# Minibinder substitutions against a Rhizobium/Agrobacterium acetyltransferase

The target is an acetyltransferase from the Rhizobium/Agrobacterium group.

Target sequence: MNEISVTIESPLQSEVSSLLLQSDAVAAKLYPGEYRRRIDAGFLAKPGTYVLVARLAERAAGMCVLFDRGDFSTELKRMIVDAKSRGYGVGRALLQGAEMQAMKLGALTMLLEVGTRNTEAQQLYRRGGYQSCDPFPPYAGSPISLFMMRHLAASTPRS

Starting binder: MYVLTVKAEYLSGKQEVKLFFFDDLEEAEKKEREAEKKAEELVKSGKLSENYYIKLEEADEDDKY

All structures and binding outcomes here are computed predictions, and none is an experimental measurement.

## The binder's tail and second strand

Mutant 1 carries E50P, Y53E, D62A and Y65N, and is predicted to form the complex more readily than the starting binder. In the tail, Asn65 gives up tyrosine's packing against target Val81 and Leu124, but makes backbone hydrogen bonds with target Gly91 and Arg92 and bonds to the Glu120 backbone. Ala62 rests against target Arg127, replacing a backbone hydrogen bond. Binder positions 50 and 53 make no lasting contact. The contributions cannot be separated, and the whole mutant becomes the template, the design on which further substitutions are made and judged.

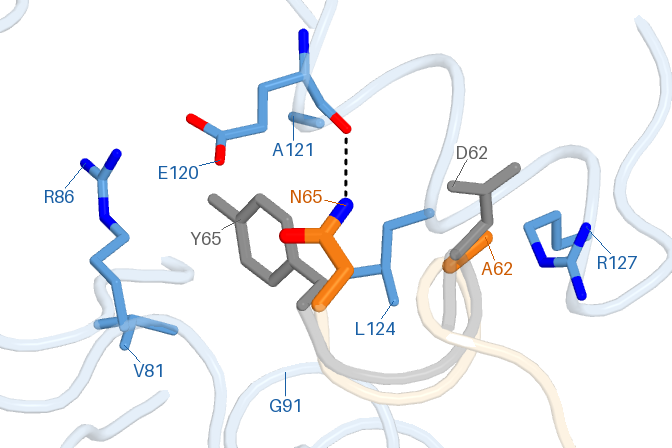
Y65N and D62A near target Gly91, Glu120, Leu124 and Arg127, with old side chains gray, new ones orange and target residues blue. Throughout, dashed lines are the polar contacts of just the one model drawn; the text counts only contacts that most of the models share.

For mutant 2, L19Q with S49R, predicted binding increases. Like leucine, Gln19 pairs its backbone with target Ile4 and lies against Ala93, but its amide adds hydrogen bonds to target Arg92 and the Gly89 backbone. Binder Val3 and Thr5 also engage Arg92, while binder Asp63 releases it. Position 49 stays off the interface, so Gln19 is the likelier cause. Both substitutions enter the template.

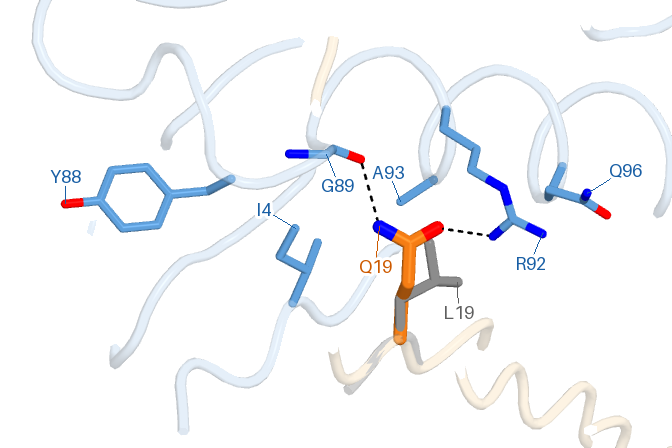
L19Q among target Ile4, Gly89, Arg92 and Ala93.

The modeled complex suggests that A62D with K64N, mutant 3, greatly loosens binding. Asp62 only grazes target Arg127 despite their opposite charges, and Asn64 pairs with the backbone of target Gly87 and Tyr88 instead of Tyr88 and Gly89. Binder Gln19 also loses its bonds to target Gly89 and Arg92, suggesting that tail changes can disturb the strand. The template stands.

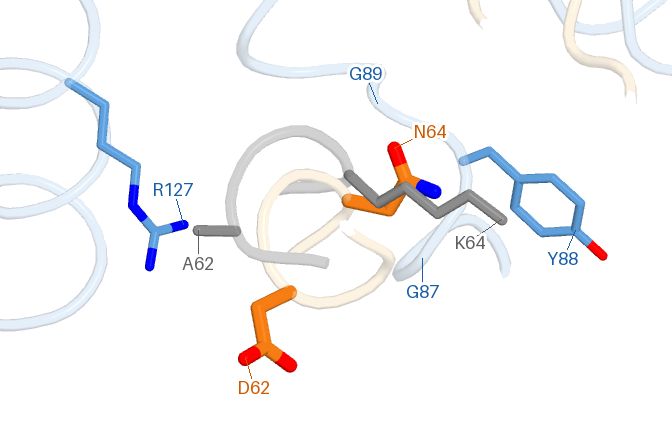
K64N and A62D with target Gly87, Tyr88, Gly89 and Arg127.

For mutant 4, F21M with E57K, the prediction is that binding is down. Binder Glu57 forms a salt bridge with target Arg92, whereas lysine puts a positive charge near both Arg92 and Arg127, which probably repel it. Met21 trades phenylalanine's contact with target Gly89 for Tyr88 and a backbone bond to Asn2. Neither substitution is kept.

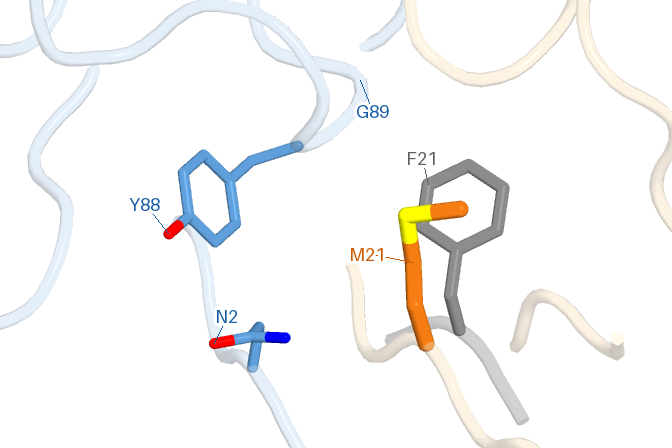
F21M beside target Asn2, Tyr88 and Gly89.

## The binder's sheet and adjoining positions

Mutant 5 combines K7L, A8N, Q15L and F22K, and is computed to be strongly affinity-reducing. The model cannot place it reliably, so its contacts are unknown. In the template, Lys7 hydrogen-bonds to target Gln96 and lies along Met100, and leucine cannot supply that bond. This is only one possible cause, and the set is discarded.

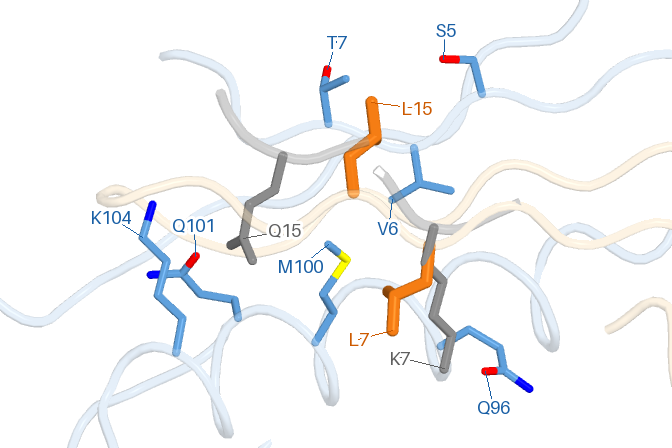
Q15L and K7L laid onto the template's pose, near target Gln96, Met100, Gln101 and Lys104.

Introduced into the template, Q15M and K18Y (mutant 6) loosen predicted binding. Met15 leaves target Lys104 and reaches Ile8, Gly97 and Gln101 while staying on Met100. Tyr18 leans on target Ser5 but forfeits lysine's salt bridge with Glu3, and binder Glu16 loses its hydrogen bond to Ser5. These polar losses may outweigh the added packing, and the template is unchanged.

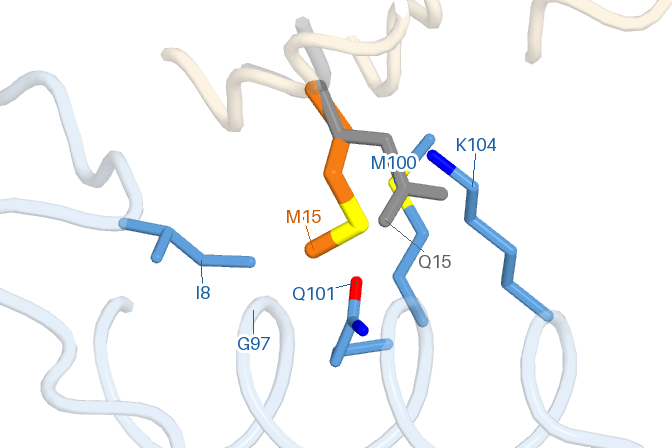
Q15M among target Ile8, Gly97, Met100, Gln101 and Lys104.

With S45A, mutant 7 is expected to form the complex about as readily as the template. Neither serine nor alanine at this position in the binder's helix holds a contact with the target, consistent with the neutral result. Ser45 stays.

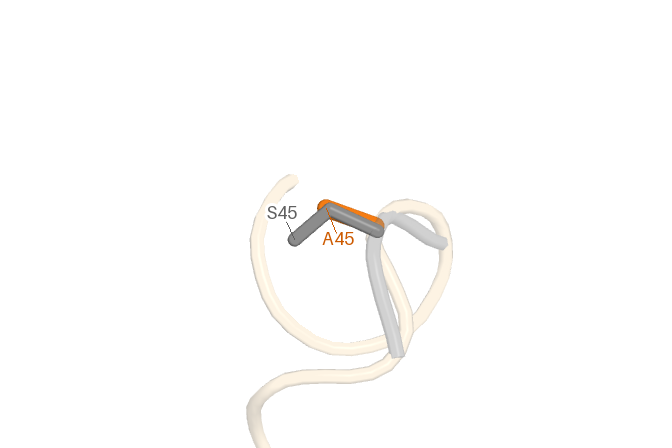
S45A, with no target residue close enough to be drawn.

For mutant 8, V3Q with K7I, predicted binding decreases sharply. No dependable bound arrangement emerges. The substitutions remove Val3, which sits against target Arg92, and the Lys7 amine that bonds to target Gln96. Either loss could matter, and neither substitution is retained.

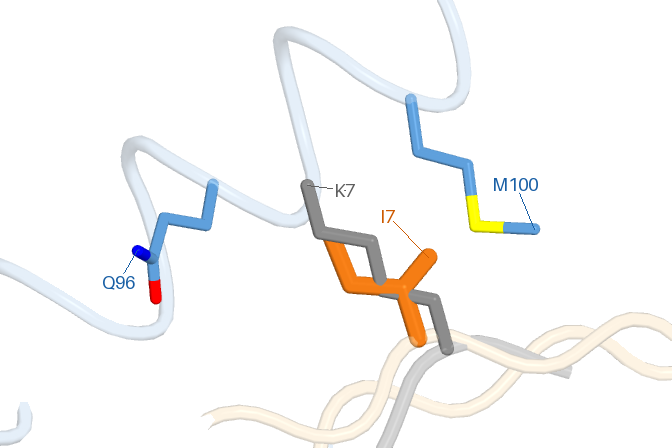
K7I beside target Gln96 and Met100.

The model suggests that V3L alone, mutant 9, loosens binding. Leucine touches target Arg92 just as valine does, so the contacts do not explain the decline. Valine's β-branched side chain may better suit the binder's first strand, and it remains in the template.

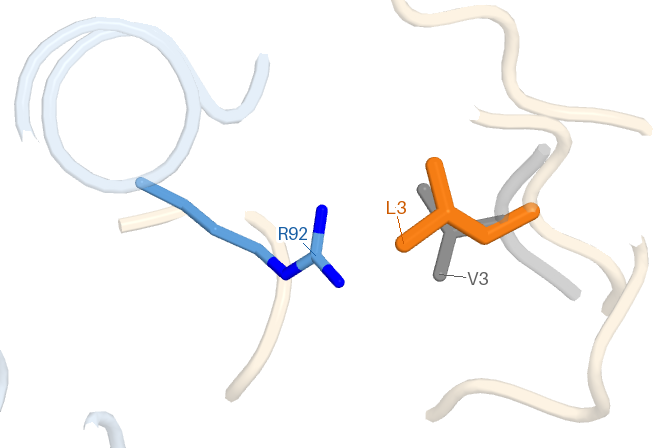
V3L against target Arg92.

For mutant 10, V17H with D60Y, predicted binding is far down. Its placement on the target is uncertain. Template Val17 pairs with the backbone of target Val6 and fits against Gln96 and Gly97, where a larger, polar ring may be hard to accommodate. D60Y also removes the charge needed for a salt bridge with target Arg127. Both are dropped.

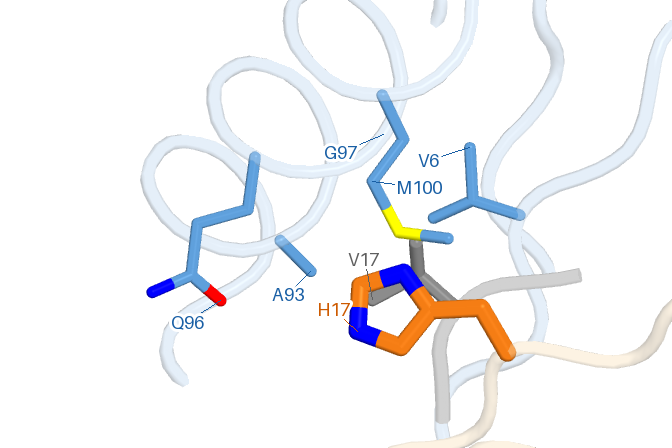
V17H near target Val6, Ala93, Gln96, Gly97 and Met100.

## The surface around target Met100

Mutant 11, Q15L with K64R, is predicted to be affinity-enhancing. Leu15 keeps glutamine's contacts with target Met100 and Lys104 and adds Gln101, plausibly covering the nonpolar parts of these side chains better. Arg64 preserves lysine's contacts with the target's Gly87–Gly89 loop, although binder Asn65 loses its backbone bonds to Gly91 and Arg92. The pair joins the template. Its result also suggests that Q15L alone does not account for mutant 5.

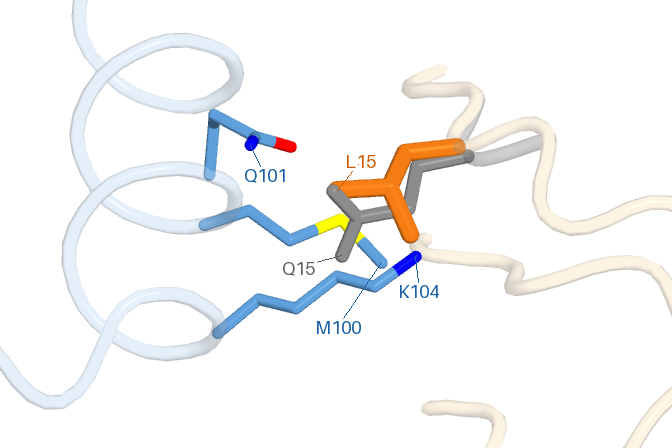
Q15L against target Met100, Gln101 and Lys104.

Built into this template, L15F and F21L (mutant 12) weaken modeled binding. Phe15 extends to target Ile8 and Gly97, and Leu21 shifts from target Gly89 to Tyr88 and Asn2. Binder Asn65 regains its backbone bonds, but binder Lys14 leaves target Thr7 and binder Lys18 loses its salt bridge with Glu3. As in mutant 6, wider contact at position 15 accompanies losses along the strand. The template is retained.

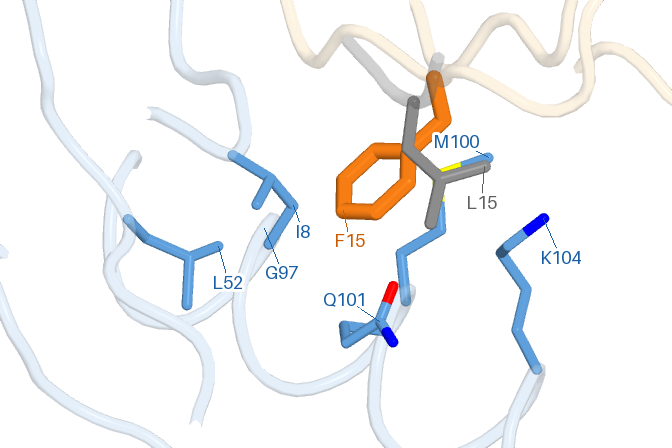
L15F among target Ile8, Leu52, Gly97, Met100, Gln101 and Lys104.

With K7R and K31M, mutant 13 is expected to form the complex less readily. Arg7 hydrogen-bonds to target Gln96 and touches Met100, though without lysine's packing on Gln96. Met31 settles against target Met1, which Lys31 only brushes. These contacts offer no clear reason for the decline, and both lysines stay.

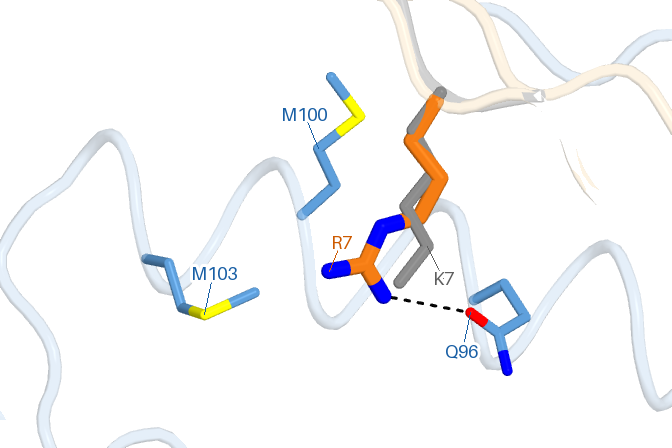
K7R near target Gln96, Met100 and Met103.

For mutant 14, A8L, predicted binding increases. Alanine and leucine both make only marginal contact with target Met100, so the interface does not explain the gain. Leucine may instead stabilize the binder's own fold. It enters the template.

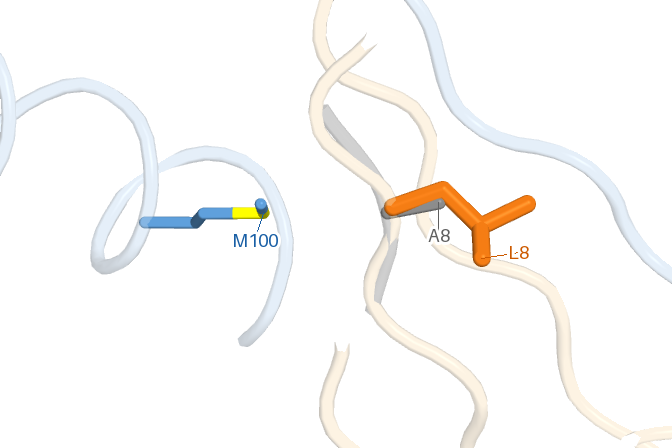
A8L near target Met100.

## Target Arg92 and the target's N-terminus

The model suggests that V3M, K7I, F20L and A62D together, mutant 15, greatly loosen binding. It finds no convincing docked position. The replaced residues touch target Arg92, Gln96 and Met100, Met1 and Glu3, and Arg127, respectively, so the cause cannot be localized. None is carried forward.

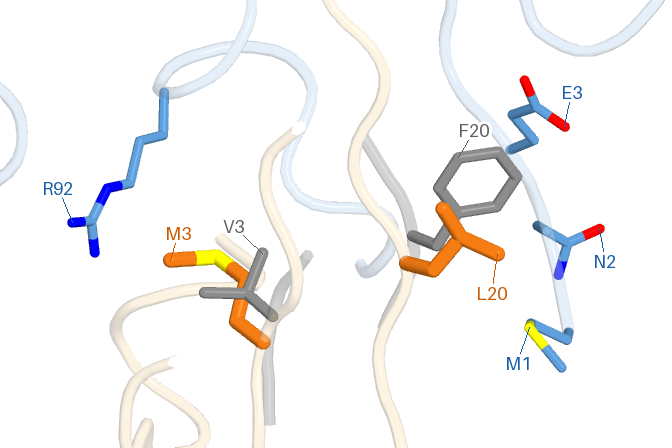
F20L and V3M with target Met1, Asn2, Glu3 and Arg92.

For mutant 16, Q19N alone, predicted binding is sharply down. Asparagine keeps the backbone pairing with target Ile4 and hydrogen-bonds to Arg92 and Gln96, but loses the bond to the Gly89 backbone and the packing on Arg92 and Ala93. Binder Lys7 also loses its bond to target Gln96, and binder Glu9 its salt bridge with Lys104. The amide apparently needs glutamine's extra methylene to reach its partners, and Gln19 stays.

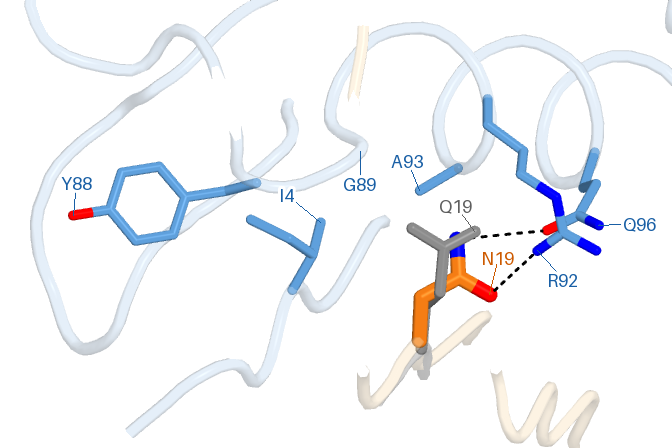
Q19N among target Ile4, Gly89, Arg92, Ala93 and Gln96.

Mutant 17, with K7L, F20Y, A62G and D63A, is computed to be strongly affinity-reducing. Leu7 keeps target Met100 but loses Gln96, and Ala63 gives up the salt bridge with target Arg127. Gly62 offers Arg127 a backbone hydrogen bond in place of packing, while Tyr20 covers target Met1 and Glu3 as phenylalanine does. The lost polar side chains are plausible causes, and the template is unchanged.

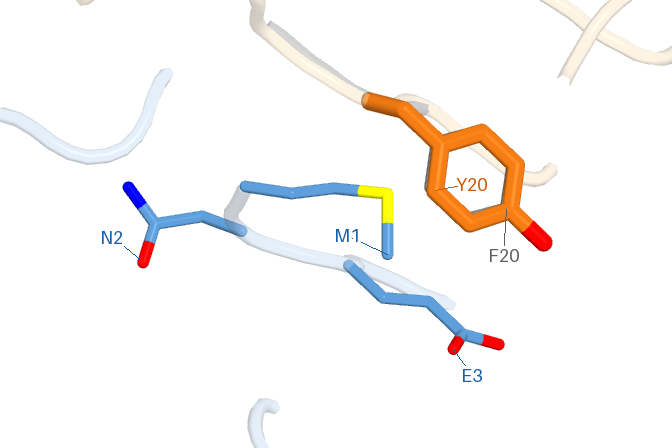
F20Y beside target Met1, Asn2 and Glu3.

## The interface as a whole

The best design is mutant 14, which carries A8L, Q15L, L19Q, S49R, E50P, Y53E, D62A, K64R and Y65N. It is predicted to bind far better than the starting binder, with a confidently modeled interface.

Final binder: MYVLTVKLEYLSGKLEVKQFFFDDLEEAEKKEREAEKKAEELVKSGKLRPNYEIKLEEADEADRN

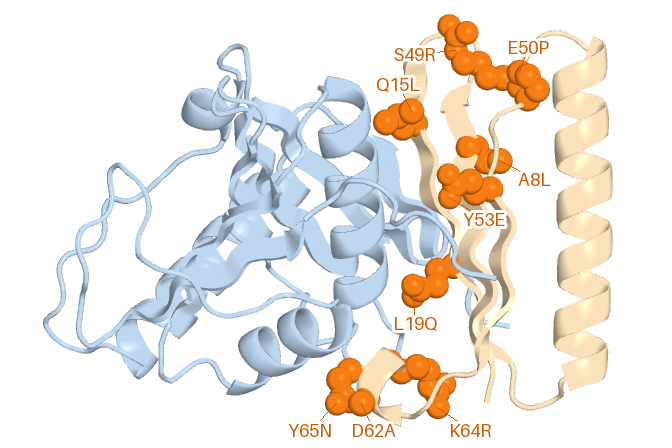
The final complex, with the target pale blue, the binder pale orange and side chains that differ from the start as orange spheres.

The predictions favor a binder strand that pairs with target Ile4 and Val6 through positions 19 and 17. Position 19 favors glutamine, long enough to reach target Gly89 while lying against Arg92 and Ala93. The better designs keep compact Val17 against the target helix, leucine at 15 beside target Met100, and binder Phe20 and Phe21 against target Met1 and Gly89. Single substitutions support valine at binder position 3 and leucine at 8.

Around this core, the favored designs answer the target's positive charges with acids: binder Glu9 for Lys104, Glu57 for Arg92, and Asp60 and Asp63 for Arg127. They also keep binder Lys7 at target Gln96, Ala62 against target Arg127, and the Arg64 backbone paired with the target's Gly87–Gly89 loop.

The predictions argue most directly against shortening binder Gln19 or enlarging Val3. They also disfavor replacing Lys7, Phe21 or Ala62, removing the acids, or putting methionine or phenylalanine at position 15, although each of these occurs only alongside other substitutions.